Scientist: The target is a putative bacterial 3-methyladenine DNA glycosylase: MAAIRRTDLARSASVVAPWLLNKLLVSTVDGRTVAGRIAEVEAYEQDDPASHTFGGRTARNEVMFGRAGHLYVYLSYGIHFCANVVTGPEGSGEAVLIRSVAIESGLDDAAARRGDRPRRELSNGPGKLCQAFGVGLPHDGADLLAGGPVRLLDDGVAPPPHPLVGPRIGISKGVDTPWRFRVPAEGPTT

The starting antibody Fv, numbered sequentially along each chain: VH: EVQLVESGGGLVQPGGSLRLSCAASGFTFSDYAMHWVRQATGKGLEWVSGISLEGDSYYPDSVKGRFTISRENAKNSLYLQMNSLRAGDTAVYYCARAFMFQRYEAFGFDVWGQGTTVTVSS VL: DIQMTQSPSTLSASVGDRVTITCRASQSIRDYLAWYQQKPGKAPKLLIYKASTLFSGVPSRFSGSGSGTEFTLTISSLQPDDFATYYCKQDYEQTTFGQGTKVEIK

The predicted pose of the binder on its target:
Amino acid sequence: MAAIRRTDLARSASVVAPWLLNKLLVSTVDGRTVAGRIAEVEAYEQDDPASHTFGGRTARNEVMFGRAGHLYVYLSYGIHFCANVVTGPEGSGEAVLIRSVAIESGLDDAAARRGDRPRRELSNGPGKLCQAFGVGLPHDGADLLAGGPVRLLDDGVAPPPHPLVGPRIGISKGVDTPWRFRVPAEGPTT
Amino acid sequence: EVQLVESGGGLVQPGGSLRLSCAASGFTFSDYAMHWVRQATGKGLEWVSGISLEGDSYYPDSVKGRFTISRENAKNSLYLQMNSLRAGDTAVYYCARAFMFQRYEAFGFDVWGQGTTVTVSS
Amino acid sequence: DIQMTQSPSTLSASVGDRVTITCRASQSIRDYLAWYQQKPGKAPKLLIYKASTLFSGVPSRFSGSGSGTEFTLTISSLQPDDFATYYCKQDYEQTTFGQGTKVEIK
Repeated sequence: MAAIRRTDLARSASVVAPWLLNKLLVSTVDGRTVAGRIAEVEAYEQDDPASHTFGGRTARNEVMFGRAGHLYVYLSYGIHFCANVVTGPEGSGEAVLIRSVAIESGLDDAAARRGDRPRRELSNGPGKLCQAFGVGLPHDGADLLAGGPVRLLDDGVAPPPHPLVGPRIGISKGVDTPWRFRVPAEGPTT
Repeated sequence: EVQLVESGGGLVQPGGSLRLSCAASGFTFSDYAMHWVRQATGKGLEWVSGISLEGDSYYPDSVKGRFTISRENAKNSLYLQMNSLRAGDTAVYYCARAFMFQRYEAFGFDVWGQGTTVTVSS
Repeated sequence: DIQMTQSPSTLSASVGDRVTITCRASQSIRDYLAWYQQKPGKAPKLLIYKASTLFSGVPSRFSGSGSGTEFTLTISSLQPDDFATYYCKQDYEQTTFGQGTKVEIK
């Protein structure tokens, strides 16, 4: 198993995003291990009007301008957290939003956090996965490569060679930019 | 003009149920997270539910398991199903829109309805 | 839950006075704080978000400051329209409101 290097993540968000598909997100928050494969992501770059950093550096988005491989967490709409992997060179405000994770271990702990929702609903959205993994604002700025409670790992499962690509969800500007990437689903196609 | 109008309040016995509605107009409803906030007479404001753009719902412990928030984007409508009502649920219920600025995190509730009154009494 | 404590609970003031209301969080909420004004029988109105940013259309006599655990709403010269109840609200972790501060005419 090769470690993810910071240089792997120091590329532009639009390049890193599809590369993150099938990488492992691992949480040991509160002594509970939950792990799963990243299944859906979105890229945000600084010259992108949908990005938090389009208007420049602020106290809230400072983490996005830091070293690649750090987690940027914010509260969306007063309701749920969104977790982003910081990408690009230090000083560039870029990140990849994790939108969905397919949980492979720790299902009981994830379900307990999610109020015993069905497996398919534990982590198939940005707020859902943060709740399932115990990720919130205390983890904003955490180094995903430094062995802390939230980690990004590579066990050799490659990104899909042909991810599903499309426009991003829940934005009002840059709506046509095709920076949402998904692992192709297997099963009924409709 | 941006507007939220609540309805469905009324008198109900303890243990009973009510469904509140909120009709939205003047904005693209499907682009916004929505909330319910209540206020008992002479008391402060209490958040009681929120729903994301994608339909994911969130609740404080005081109402979890009893209240269900939902939305019908095609009808520009937000709902709150309230079951197993208690006297402590007596309040004015407001529908509120999460403030959206440049698509990222909400910074407050920028549009509120005028409220609908729920009274739980025997 | 993060508890938000406002002080004072009630404040008597005259038109023209400088009014200061404080809000304390039980843990750091960075700048995830908003202020609302509510008049009797009416829905709340957003005044300030991100601790210090004035919402569109709000008079410039309103200002907010603070970060972390301590926050202040200031009205530089109280006007007749400003007699109301004021609430702070945090969005750092699952939205909660302060208990409110009523500003009354002296």

Colleague: Every structure and every change in binding here comes from computation, and none has been confirmed by measurement.

Scientist: The first round pairs VH E105W with VL Y32D. E105 forms a salt bridge with target R60, and Y32 lies against target R60 and L137. Is this version predicted to bind better than the start?

Colleague: No, they're about on par, so the start remains the incumbent. The pose shifts: W105 meets target S51, H52, R60 and Y74, while D32 forms its own salt bridge with R60. Moving the acid and the ring between chains may be an even trade.

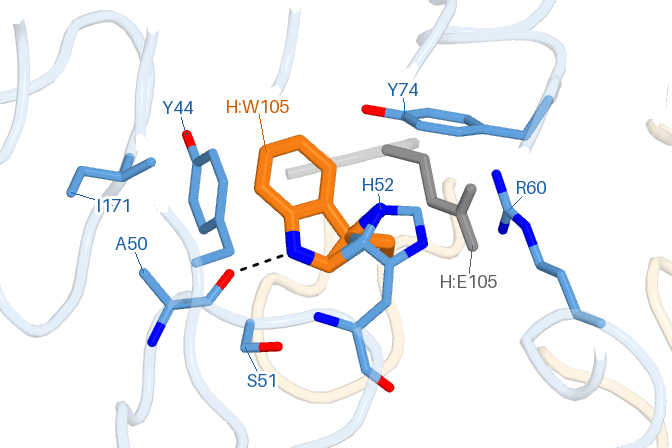
VH E105W near target H52, R60 and Y74, with the old binder overlaid on the new pose: old side chain gray, new orange, target residues blue. In every panel, a dashed line is a polar contact in that particular model; only those that persist from model to model count as bonds in the text.

Scientist: Next come VH L53P and Y58F. L53 rests on target Y77, and Y58 on target I79 and H80. Is predicted binding lost?

Colleague: No, it's gained, and this becomes the incumbent. P53 keeps the Y77 contact, while F58 additionally reaches target G127 and Q131. Without its hydroxyl the ring may settle more closely, and proline may steady the loop, but their contributions can't be separated.

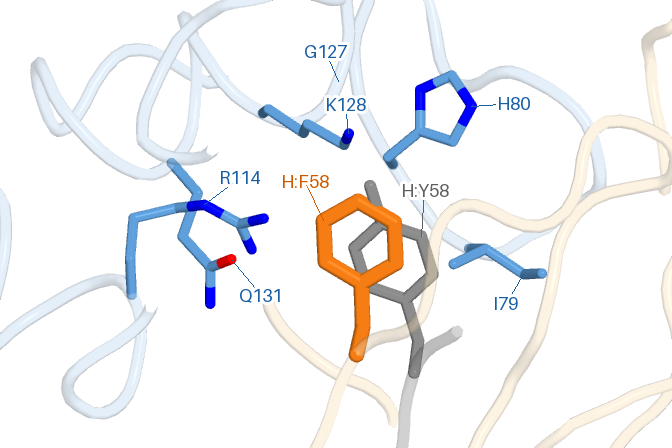
VH Y58F beside target I79, H80, G127 and Q131.

Scientist: VH A33 touches target Y77 and I79, and VH A106 also touches Y77. Briefly: A33Y with A106Q, and predicted binding?

Colleague: The pair impairs it greatly, and the incumbent stays. The variant has no reliable pose from which to read contacts. Both alanines sit against Y77, so larger side chains may simply not fit.

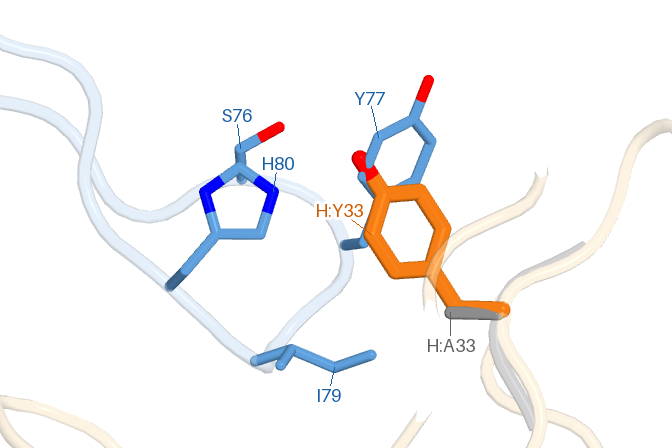
VH A33Y near target Y77 and I79, with the variant overlaid on the earlier pose.

Scientist: Now VH D56H and VL Y32A. D56 forms a salt bridge with target K128, and Y32 contacts target R60, L75 and L137. Is the modelled effect on affinity enhancing, neutral or detrimental?

Colleague: Strongly detrimental, so neither is kept. The binder can't be placed with confidence. Histidine gives up the negative charge facing K128, and alanine offers R60 neither tyrosine's ring nor the acid tried earlier. Either loss could matter.

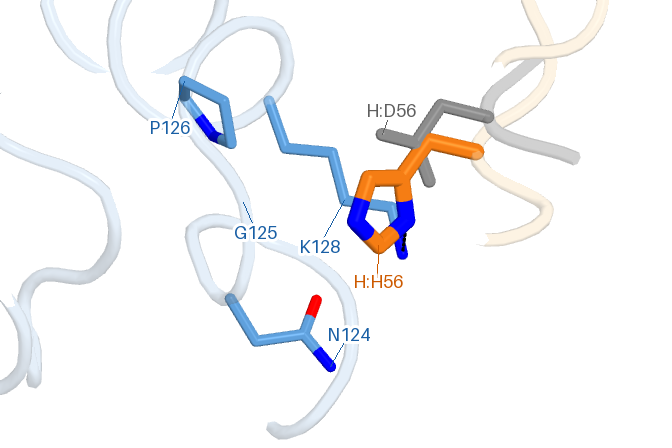
VH D56H near target P126 and K128.

Scientist: What about VH A33V with Y104V? A33 sits against target Y77 and I79, while Y104 only grazes target L75 and S76. Is that a predicted upgrade?

Colleague: No, it's a large downgrade, and the incumbent holds. Again the pose is uncertain. A second setback with a larger residue at VH 33 suggests tight space, though losing the Y104 ring could also be responsible.

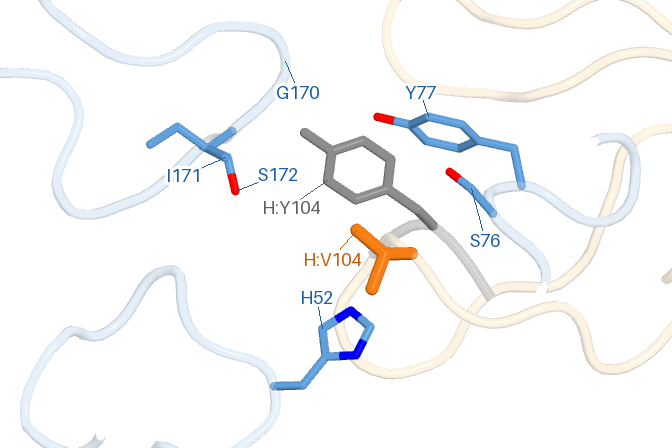
VH Y104V near target H52, S76 and Y77.

Scientist: Then VH Y104K with VL D31Y. Y104 brushes target L75 and S76, and D31 has a salt bridge to target R60. Does this variant gain or lose affinity in the model?

Colleague: It loses a great deal and is set aside, with no dependable pose. Removing an acid from R60 while adding a positive charge plausibly suits this arginine-bearing surface poorly. Y104 may also matter more than its light contacts suggest.

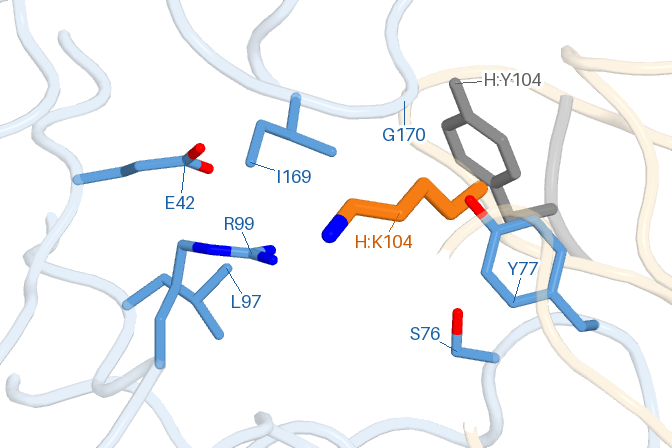
VH Y104K near target S76, Y77 and R99.

Scientist: The next round makes VH P53I and F58Y. P53 lies on target Y77, and F58 on target I79, H80, G127 and Q131. Is this expected to bind better than the incumbent?

Colleague: No, it's a far poorer binder in the prediction, so P53 and F58 stay. I53 still touches Y77, but Y58 loses G127 and Q131, and VH K64 lets go of target R113 and G115. This largely reverses the second round, supporting the proline and phenylalanine as a pair.

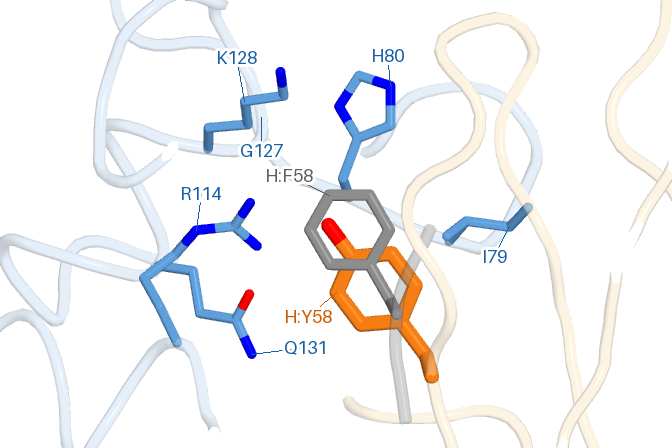
VH F58Y beside target I79, H80, G127 and Q131.

Scientist: Consider VH E54R and R103I. E54 hydrogen-bonds to target Y77, and R103 has no consistent target contact. Does modelled binding drop?

Colleague: Yes, it declines steeply, and the incumbent stands. R54 reaches target I169 but brings a positive charge close to target R99, while I103 finds no stable partner. Repulsion is a likely cause, though an indirect effect of R103I remains possible.

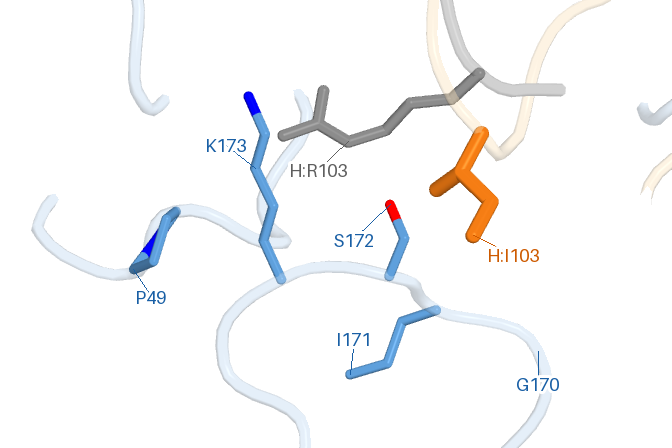
VH R103I near target P49, I171 and K173.

Scientist: VH F107 leans on target R60, and VL D91 only skims target L75 and F81. In brief, what do F107D and D91Q do to predicted binding?

Colleague: They improve it, and both carry forward. D107 forms a salt bridge with R60, while Q91 settles against L75 and hydrogen-bonds to the backbone of target G78. The pair seems to move negative charge from a greasy patch to a place where an arginine can use it.

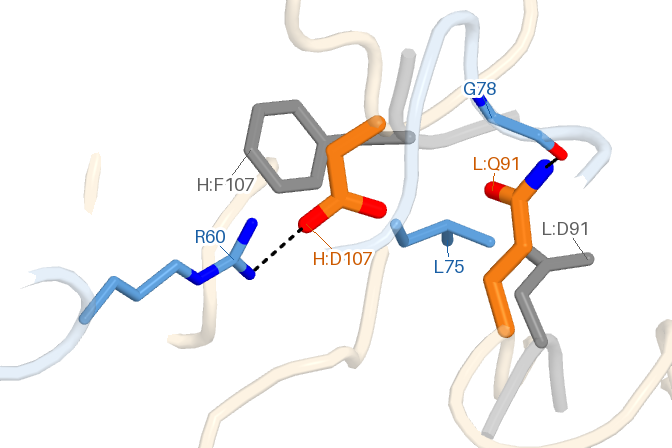
VL D91Q and VH F107D with target R60, L75 and G78.

Scientist: Now VH S52N and S57A. S52 makes only glancing contact with target I79 and H80, and S57 has no regular partner. How would you classify the computed effect on affinity?

Colleague: Enhancing, so this is the new incumbent. N52 lies against target Y77 and H80 and hydrogen-bonds to H80, while A57 just brushes target R114. Asparagine's longer polar reach is the more visible explanation, although it isn't tested alone.

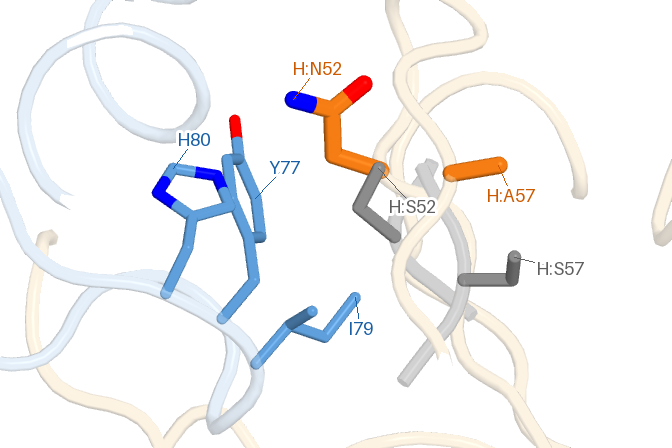
VH S52N and S57A, with target Y77, I79 and H80.

Scientist: Next are VL R30L and Y92V. R30 forms a salt bridge with target D140, and Y92 covers target L137 and P138. Is this an upgrade for predicted binding?

Colleague: No, it's a downgrade, and neither edit is kept. L30 moves onto L137, and V92 touches target F81 and L137 but misses P138. The new hydrophobic contacts apparently don't repay the lost charge pair and broad ring.

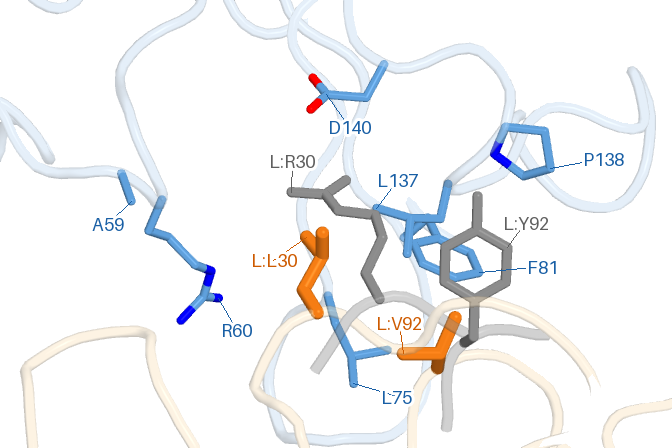
VL Y92V and R30L near target F81, L137, P138 and D140.

Scientist: Then VH A98V and G108E. A98 scarcely reaches target Y77, and G108 has no lasting target contact. Is affinity expected to rise or fall?

Colleague: It's expected to rise, and both edits join the incumbent. V98 now presses against Y77, perhaps filling a small gap. E108 has no steady partner, so any contribution is probably indirect. Nearby, VH H35 hydrogen-bonds to the Y77 backbone and VH E105 to target T58, though VH D107 loses its R60 salt bridge.

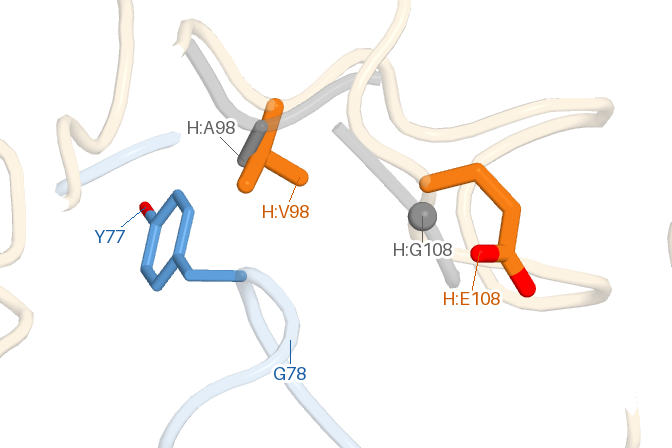
VH A98V and G108E, with target Y77 and G78.

Scientist: What of VH H35F with VL Y92M? H35 has that bond to the target Y77 backbone and touches target I79, while Y92 rests on target L137 and P138. Does the model make this the better binder?

Colleague: No, it comes out poorer, so the incumbent stays. F35 contacts target G78 and I79 but cannot supply the hydrogen bond, and M92 keeps only L137. VH R103 also ends up near the like charge of target K173. Any of these could contribute.

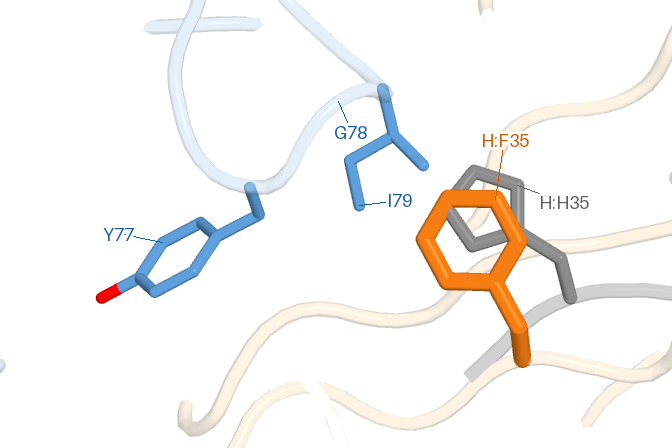
VH H35F beside target Y77, G78 and I79.

Scientist: Now VL R30L with Y92G. R30 pairs with target D140, and Y92 lies over target L137 and P138. Is binding lost in the prediction?

Colleague: Yes, it declines, and the incumbent is unchanged. L30 again swaps D140 for L137, and G92 hardly reaches target F81 and L137. All three replacements of Y92 lose P138 and fare worse, which suggests the ring matters, though each comes with a second edit.

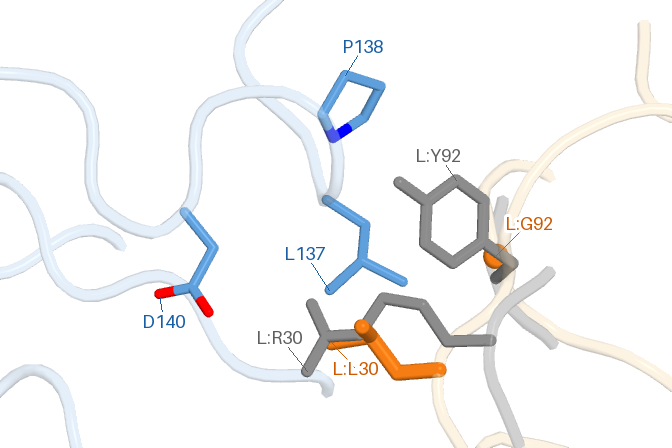
VL Y92G and R30L near target L137, P138 and D140.

Scientist: Which design is best overall?

Colleague: The one from round twelve, predicted to bind far better than the start, with a confidently modelled interface. It carries VH S52N, L53P, S57A, Y58F, A98V, F107D and G108E, plus VL D91Q: VH: EVQLVESGGGLVQPGGSLRLSCAASGFTFSDYAMHWVRQATGKGLEWVSGINPEGDAFYPDSVKGRFTISRENAKNSLYLQMNSLRAGDTAVYYCARVFMFQRYEADEFDVWGQGTTVTVSS VL: DIQMTQSPSTLSASVGDRVTITCRASQSIRDYLAWYQQKPGKAPKLLIYKASTLFSGVPSRFSGSGSGTEFTLTISSLQPDDFATYYCKQQYEQTTFGQGTKVEIK

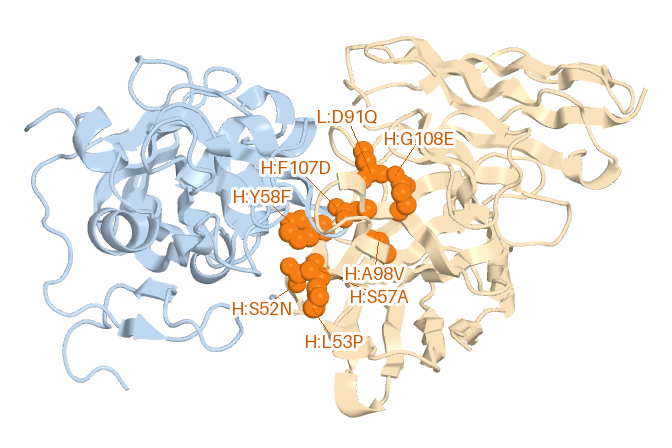
The whole final complex, with the target pale blue, the binder pale orange and side chains that differ from the start as orange spheres.

Scientist: So what does this target want from a binder?

Colleague: The predictions favor a snug pocket around target Y77, lined by VH A33, N52, P53, V98 and M100. Polar side chains serve the neighboring stretch: VH H35 bonds to the Y77 backbone, N52 to target H80, and D107, in the final model, to the Y77 and G78 backbone. Neutral VL Q91 suits target L75.

They also favor complementary charges, with VH E54 facing target R99, VH D56 facing target K128, VL D31 and VH E105 at target R60, and VL R30 facing target D140. Rings cover the remaining patches: VH F58 over target I79 and H80, VL Y32 and Y92 around target L137, and VH Y104, which finally engages target H52, R60 and N61.

Since every round pairs two edits, the cautions are inferences. The predictions argue against bulk at VH 33, positive charge near target R99, removing the partner of a target charge without replacing it, and giving up the hydrogen bond at VH 35 or the rings at VH 104 and VL 92.